# Shaping a nanobody against a Streptomyces ANTAR domain protein

A lone phenylalanine, set in a loop among helices rich in leucine and arginine, was the most distinctive residue of this site. The target was an ANTAR domain-containing protein from Streptomyces, and the binder was a nanobody. No binding was measured, and every structure and outcome here is a computed prediction.

Target sequence: MRAGEVAWGDDLLDPAVVELRAEIARLRRGLSDRAVIDQALGMMMALVPCPHEQAGDLLMDVARRCGLSRREVAVALVATSEGSPFPEHLDHALRGALRRLHKAEGKS

Starting nanobody: EVQLVESGGGLVEAGGSLRLSCVASGLFARYYDRAWFRQVPGQEREFVSHIRSDDGRTYYADSVKGRFTISRDNAKNAMYLQMNELKPDDTAVYYCAALLLGNPDYRRASAYDFWGQGTQVTVSS

The predicted pose of the binder on its target:
Amino acid sequence: MRAGEVAWGDDLLDPAVVELRAEIARLRRGLSDRAVIDQALGMMMALVPCPHEQAGDLLMDVARRCGLSRREVAVALVATSEGSPFPEHLDHALRGALRRLHKAEGKS
Amino acid sequence: EVQLVESGGGLVEAGGSLRLSCVASGLFARYYDRAWFRQVPGQEREFVSHIRSDDGRTYYADSVKGRFTISRDNAKNAMYLQMNELKPDDTAVYYCAALLLGNPDYRRASAYDFWGQGTQVTVSS
Repeated sequence: MRAGEVAWGDDLLDPAVVELRAEIARLRRGLSDRAVIDQALGMMMALVPCPHEQAGDLLMDVARRCGLSRREVAVALVATSEGSPFPEHLDHALRGALRRLHKAEGKS
Repeated sequence: EVQLVESGGGLVEAGGSLRLSCVASGLFARYYDRAWFRQVPGQEREFVSHIRSDDGRTYYADSVKGRFTISRDNAKNAMYLQMNELKPDDTAVYYCAALLLGNPDYRRASAYDFWGQGTQVTVSS
């Protein structure tokens, strides 16, 4: 809308270009979120150990219990591999999730 | 994965006492309940004691109730078995074992996911 910008800045001010850049940013954040979630799933699969489906169930159970996104839980879990402490409220929720996982398997 | 290392076995006279230790390692070790089993050659492993990782509730085989006490030290990732009033019948290899929390089959050896190498306890008459 304003005409005082540099020439290639006109492309940056174009409503269509601005919208496309916003869409690219949203897609990049989505890819980053999937990467950390996949890392957390892999950690649980190896360390529990458990199959991929059970790792997904655990992550979702913890997220639901804590009122957090799966990404937020995944970030905290992955951080433990780098030496960060696992927050107590997430630790408590994971213990509950593991307990519920066994109850579901026992009833099948 | 949980690695378990037992120590504290040895030779003791009947009526004596012995304390076994089990140190756990591994990133997810804190999510496992711990137990002691024992085995005499030619026999199946026998449940001795179990401690829950979440609330510390303890369980014992009838043959050891009142004589054995299981305990833990979370700071050291360690579990202990205090064995008092030992009898020749307590002679066995004692194993530390780990069971994913929430599994109700804590008395059954086949339910346990990880095992130590064992420590010999011998009680002389």

Numbering runs sequentially along each chain and follows no antibody scheme. Every substitution was made in the binder, on the best design so far, called the working design.

## Design 1: Leu101→Tyr

Due to Leu101→Tyr, the predicted interaction was undermined. The CDR3 leucine had lain against target Arg95, Leu98 and Arg99, whereas the tyrosine variant could not be placed reliably. A large, rigid ring may have fitted poorly against this helix face. Leucine stayed.

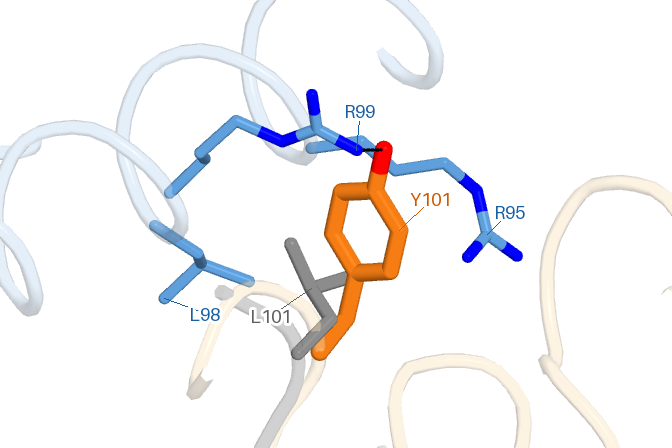
Leu101→Tyr beside target Arg95, Leu98 and Arg99, with the old side chain gray, the new one orange and target residues blue. Throughout, dashed lines are the polar contacts of just the one model drawn; the discussion ignores those that don't recur across predictions.

## Design 2: Asp105→Asn, Asp113→Arg

Introduced together, Asp105→Asn and Asp113→Arg improved the predicted affinity. Neither CDR3 aspartate had held a steady contact, nor did Asn105. Arg113, however, reached target Pro49, and binder Leu100 gained packing against target Leu47. The arginine's reach was a plausible cause, though its effect was not isolated. Both were carried forward.

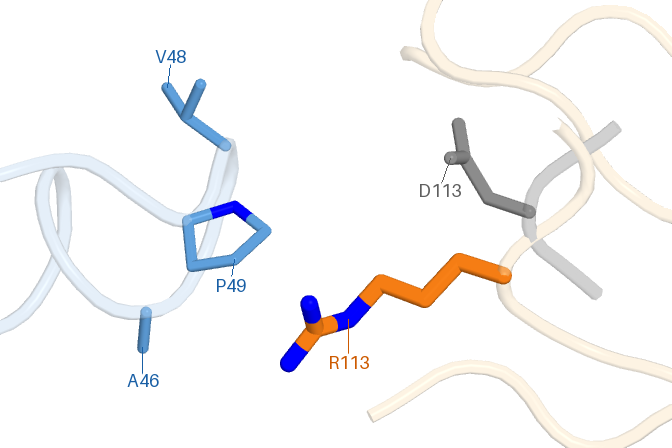
Asp113→Arg with target Ala46, Val48 and Pro49.

## Design 3: Tyr31→Phe

Computed against the working design, Tyr31→Phe was positive for binding. The CDR1 tyrosine had hydrogen-bonded to target Asp91 and rested against it, Leu94, Arg95 and Leu98. Phenylalanine gave up the bond, kept the packing and added target Phe86, while binder Phe28 picked up target Met44. These largely nonpolar surroundings apparently suited a ring without a hydroxyl. Phe31 was kept.

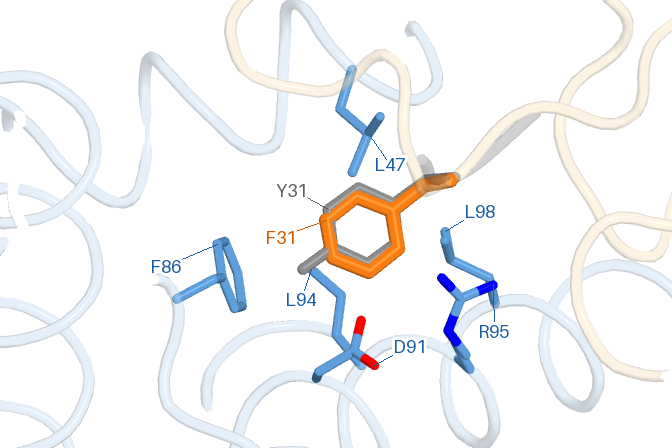
Tyr31→Phe among target Phe86, Asp91, Leu94, Arg95 and Leu98.

## Design 4: Tyr32→Phe, Asp54→Ala

Tyr32→Phe with Asp54→Ala was a large predicted loss for binding. In CDR1, Tyr32 had touched target Leu47 and hydrogen-bonded to its backbone; in CDR2, Asp54 had formed a salt bridge with target Arg99. The pair removed both polar links, and no dependable pose emerged, so neither change could be blamed individually. The pair was dropped.

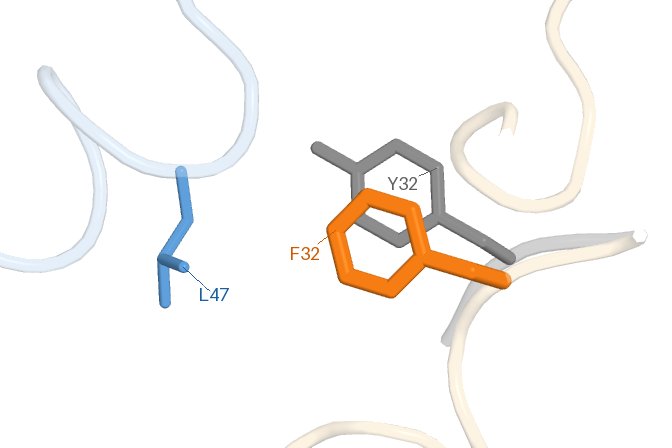
Tyr32→Phe next to target Leu47.

## Design 5: Phe31→Leu, Tyr32→Lys, Leu101→Met, Gly102→Thr

The set Phe31→Leu, Tyr32→Lys, Leu101→Met and Gly102→Thr fell far short of the working design in prediction. It altered side chains that had covered target Leu47, Phe86, Leu94 and Leu98, and enlarged a CDR3 glycine that grazed target Arg99 and His102. The binding mode became uncertain. Lost aromatic surface, a charge beside Leu47 or crowding could each have contributed, and none of the changes was kept.

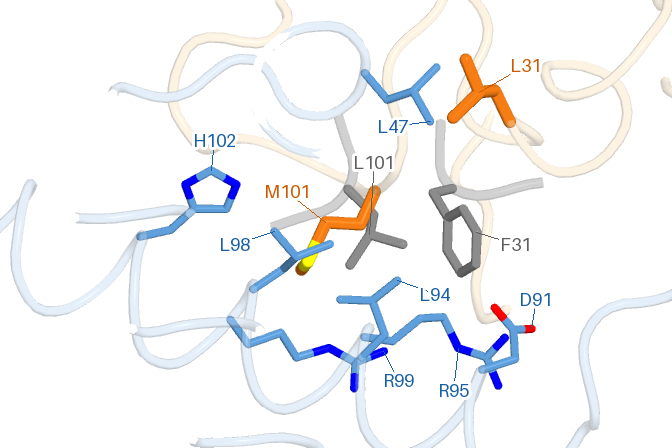
Leu101→Met and Phe31→Leu with target Leu47, Leu94, Arg95 and Leu98.

## Design 6: Arg30→Gln, Tyr32→Phe, Arg52→Asn, Leu101→Ile

Relative to the working design, Arg30→Gln, Tyr32→Phe, Arg52→Asn and Leu101→Ile strengthened the modelled association. In CDR1, Gln30 gave up a salt bridge with target Asp91 but kept the backbone hydrogen bond to target Arg95 and removed a like charge beside it. Phe32 stayed against target Leu47 without its hydrogen bond, and Ile101 retained leucine's contacts with target Arg95 and Leu98. In CDR2, Asn52 brushed target Arg99, where arginine had made no steady contact.

Less positive charge facing an arginine-rich helix may have helped, but no substitution could be credited alone. All four were adopted.

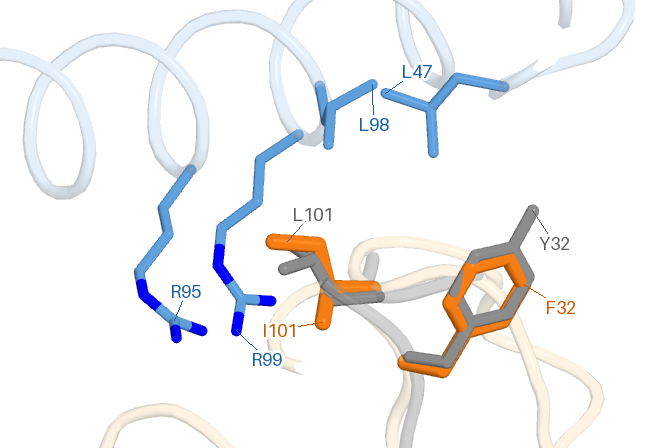
Leu101→Ile and Tyr32→Phe with target Leu47, Arg95, Leu98 and Arg99.

## Design 7: Phe31→Met

With Phe31→Met, the predicted interaction was essentially undisturbed. Methionine kept the contacts with target Asp91, Leu94, Arg95 and Leu98 but lost Phe86. Binder Phe28 traded target Met44 and Leu47 for Thr80, and binder Gln30 gained a hydrogen bond to target Asp91. A flexible nonpolar chain seemed an adequate stand-in as its neighbors adjusted. Phe31 remained.

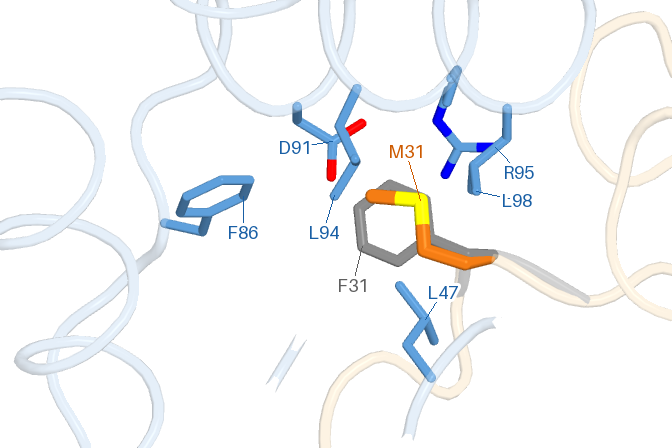
Phe31→Met among target Phe86, Asp91, Leu94, Arg95 and Leu98.

## Design 8: Phe32→Arg, Gly102→Ile

Introduced into the binder, Phe32→Arg and Gly102→Ile severely compromised the predicted affinity. Arginine put a charge where a ring had met target Leu47, and isoleucine added bulk where glycine had skimmed target Arg99 and His102. Either could explain why no reliable pose was found. Both were discarded.

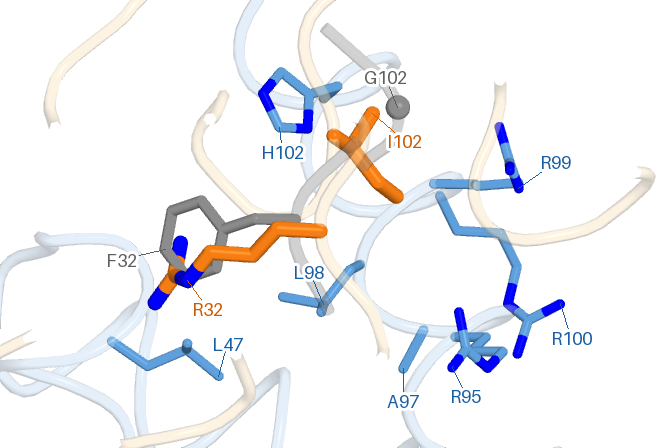
Gly102→Ile and Phe32→Arg, with the variant laid onto the earlier pose, near target Leu47, Leu98, Arg99 and His102.

## Design 9: Asp54→Asn, Arg113→Glu

Computed against the working design, Asp54→Asn with Arg113→Glu was strongly negative for binding. Asp54's salt bridges with target Arg95 and Arg99 gave way to a hydrogen bond with Arg95. Arg113 had by then been hydrogen-bonding to the backbone of target Ala46, Leu47 and Val48; glutamate kept only the Pro49 contact. Binder Ser53 also lost its bond to target Arg95, and binder Leu100 left target Leu47.

Glutamate cannot donate hydrogen bonds to backbone carbonyls, a likely cost that this pair did not isolate. Neither change was retained.

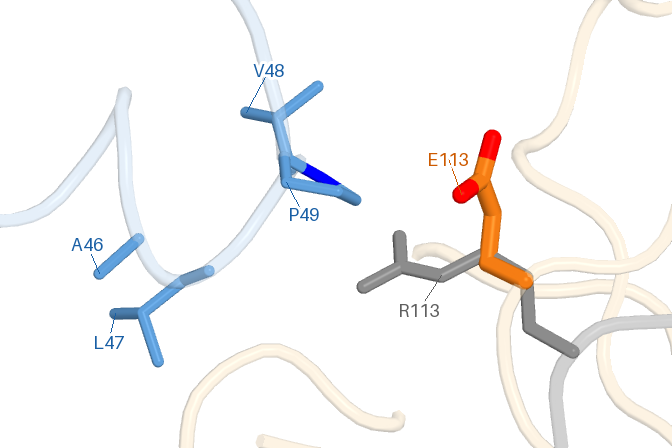
Arg113→Glu beside target Ala46, Leu47, Val48 and Pro49.

## Design 10: Leu100→Thr, Gly102→Asn

Leu100→Thr with Gly102→Asn was a heavy loss for predicted binding. In CDR3, Leu100 had bridged target Leu47, Val48, Leu98 and His102, a patch that the shorter, more polar threonine would probably cover poorly. Asparagine also added a side chain near target Arg99 and His102. The variant found no convincing placement and was set aside.

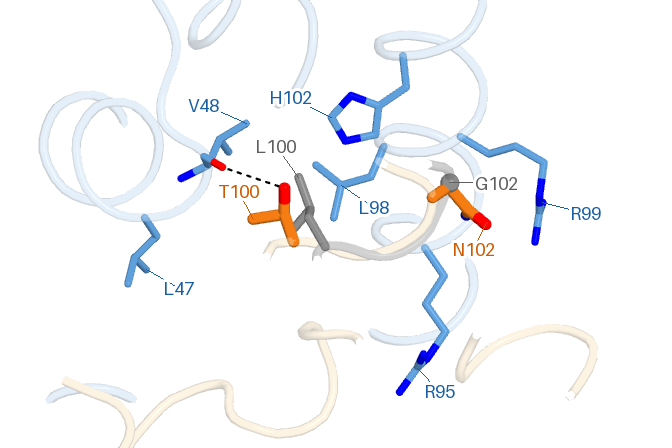
Leu100→Thr and Gly102→Asn with target Leu47, Val48, Leu98, Arg99 and His102.

## Design 11: Asp54→Ala

On its own, Asp54→Ala outperformed the working design in prediction. The salt bridges with target Arg95 and Arg99 disappeared, alanine settled against Arg95, and the pose shifted. Binder Phe28 exchanged target Met44 for Ala46, and binder Phe31 left target Asp91. Binder Gln30 lost its backbone bond to target Arg95 but reached Thr80 and hydrogen-bonded to the backbone of Ser84.

The salt bridges may have held the binder in a less favorable position. Ala54 was carried forward, so both substitutions from design 4 were now present, which suggested that their effects depended on the surrounding residues.

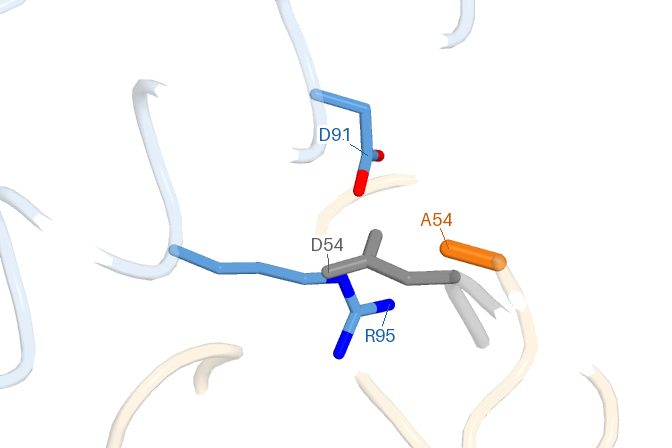
Asp54→Ala near target Asp91 and Arg95, with the old binder laid onto the new pose.

## Design 12: Leu27→Gln

Relative to the working design, Leu27→Gln scarcely altered the predicted association. Both side chains rested against target Ser81, so this CDR1 position did not appear to need a hydrophobic residue. Leucine was left in place.

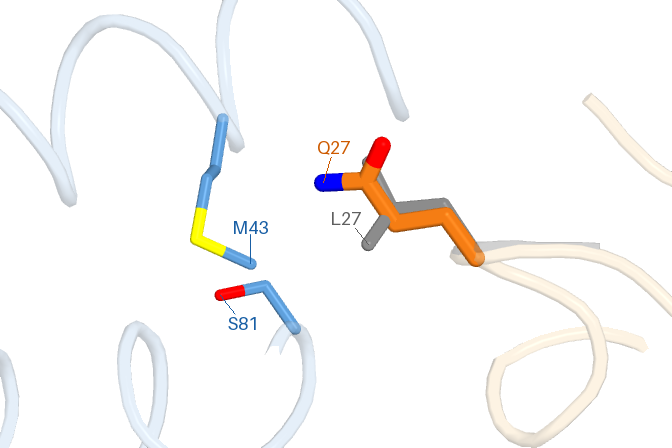
Leu27→Gln with target Met43 and Ser81.

## Design 13: Leu27→Met, Phe32→Arg, Ile101→Thr, Pro104→Phe

Due to Leu27→Met, Phe32→Arg, Ile101→Thr and Pro104→Phe, the predicted interaction was badly undermined. Leu27 had touched target Ser81, Phe32 target Leu47, Ile101 target Leu94, Arg95 and Leu98, and Pro104 target His102. No trustworthy pose remained. Added polarity against the leucines or loss of proline's hold on the CDR3 shape could have been responsible. The set was rejected.

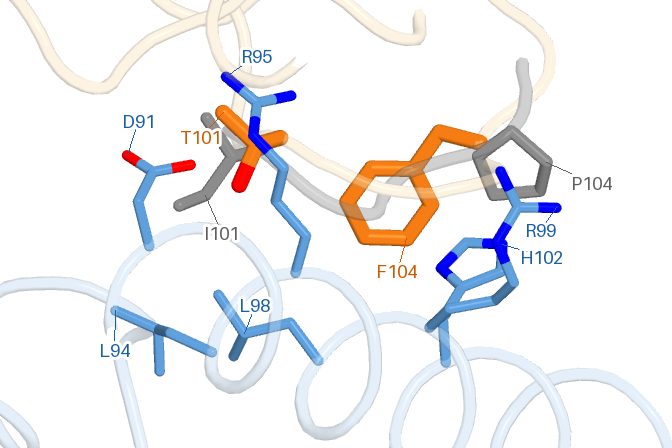
Ile101→Thr and Pro104→Phe, with the variant laid onto the earlier pose, near target Leu94, Arg95, Leu98 and His102.

## Design 14: Asn105→Gly

Introduced alone, Asn105→Gly lowered the predicted affinity. In the working design's pose, Asn105 hydrogen-bonded to target His102, whereas glycine made no steady contact. Removing the side chain altogether may also have loosened CDR3. Asparagine was retained.

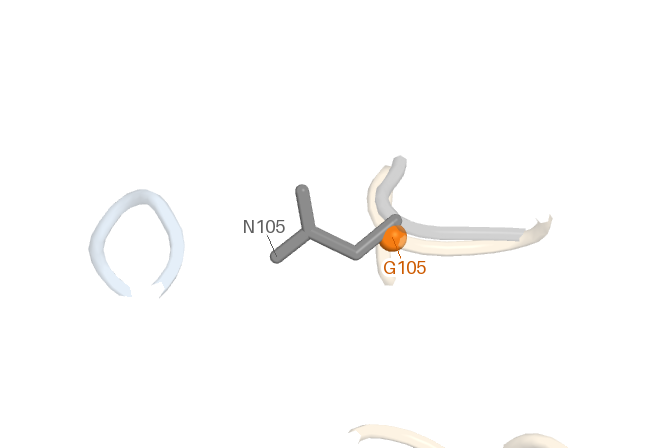
Asn105→Gly, with the old binder laid onto the new pose and no target residue near enough to be drawn.

## Design 15: Asn105→Gln

Computed against the working design, Asn105→Gln was roughly flat for binding. The longer amide lost the hydrogen bond and only grazed target His102. That bond therefore seemed dispensable, making loop flexibility a likelier explanation for the glycine result. Asn105 stayed.

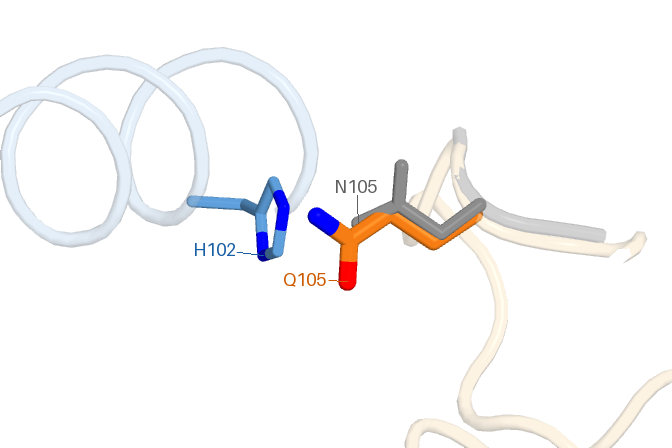
Asn105→Gln beside target His102.

## Design 16: Arg113→Met

Arg113→Met was a major predicted loss for binding. Arginine had hydrogen-bonded to the backbone of target Leu47 and Val48, which methionine merely brushed. Binder Phe28 also lost target Ala46, and binder Asn105 lost its bond to target His102. Since methionine offers length without charge or hydrogen-bond donors, this single change pointed to the guanidinium group as an anchor. Arginine was kept.

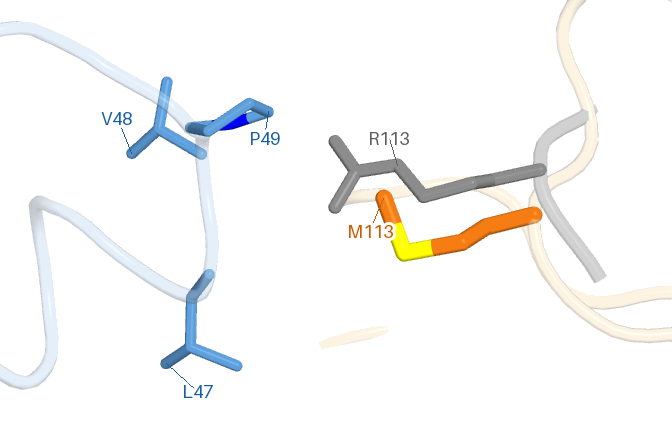
Arg113→Met next to target Leu47, Val48 and Pro49.

## Design 17: Asn105→Ser

Asn105→Ser about matched the working design in prediction. Like glutamine, serine made only glancing contact with target His102 in place of the hydrogen bond. Even a small polar side chain apparently sufficed here. The working design was unchanged.

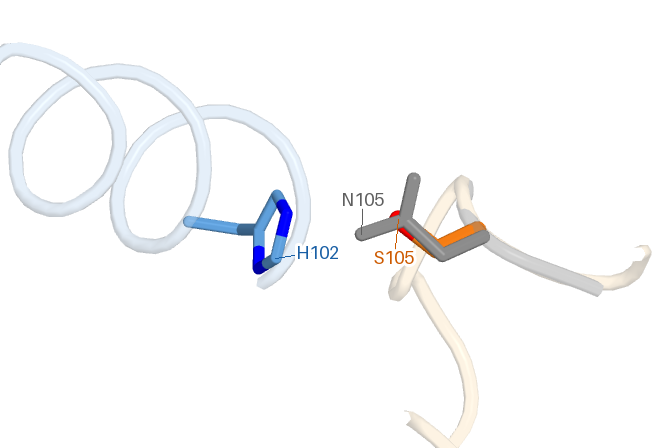
Asn105→Ser beside target His102.

## Design 18: Phe28→Leu, Gly102→Gln

Relative to the working design, Phe28→Leu and Gly102→Gln greatly weakened the modelled association. The CDR1 ring had lain against target Met43, Ala46 and Leu47, and the glycine had skirted target Arg95, Leu98 and Arg99. The variant's position was unresolved. Reduced nonpolar coverage and crowding against the helix were both plausible causes, and neither substitution was adopted.

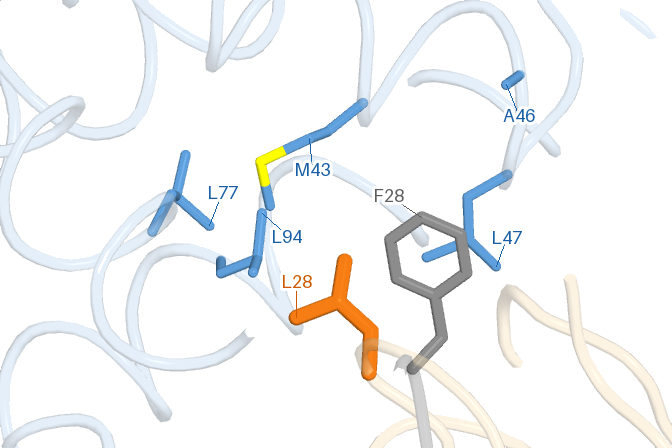
Phe28→Leu among target Met43, Ala46, Leu47, Leu77 and Leu94.

## The overall best design

Design 11 was the best, with a confidently modelled interface and far better predicted binding than the start. It carried Arg30→Gln, Tyr31→Phe, Tyr32→Phe, Arg52→Asn, Asp54→Ala, Leu101→Ile, Asp105→Asn and Asp113→Arg.

Final nanobody: EVQLVESGGGLVEAGGSLRLSCVASGLFAQFFDRAWFRQVPGQEREFVSHINSADGRTYYADSVKGRFTISRDNAKNAMYLQMNELKPDDTAVYYCAALLIGNPNYRRASAYRFWGQGTQVTVSS

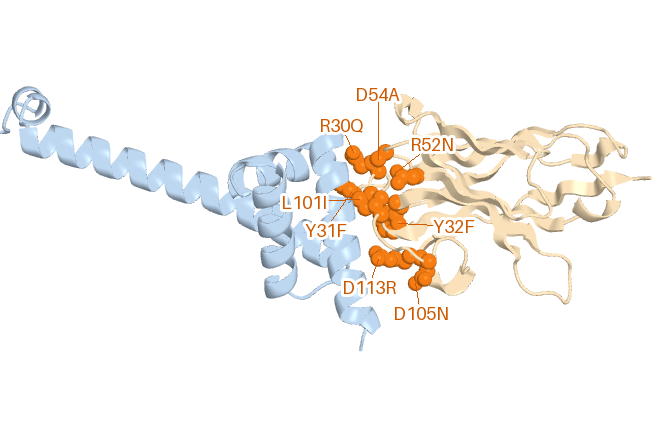
The final complex, with the target pale blue, the binder pale orange and the side chains that differ from the start as orange spheres.

## What this target wants from a binder

The predictions favored a nonpolar core centered on target Leu47, which binder Phe28, Phe31, Phe32 and Leu100 all touched. Phe31 also reached target Leu77, Thr80, Phe86 and Leu94, while Leu100 and Ile101 covered target Leu98. At binder position 31, phenylalanine was preferred to tyrosine, and methionine was comparable in the earlier pose.

Around that core, the best-supported polar requirement was binder Arg113, bonding to the backbone of target Leu47 and Val48. Binder Gln30 bonded to the backbone of target Ser84 and Phe86, and target Arg95 was met by a salt bridge from binder Asp33, a hydrogen bond from Asn52 and packing from Ala54. Alanine was favored over aspartate at 54 despite the lost salt bridges. Binder position 27 accepted leucine or glutamine, and 105 accepted asparagine, glutamine or serine.

The predictions argued against methionine at binder position 113, tyrosine at 101 and glycine at 105. Glutamate at 113, a positive charge at 32, smaller residues at 28 or 100, threonine at 101 and every replacement tried for Gly102 also accompanied large predicted losses. These appeared only in combinations, so the case against each was less certain.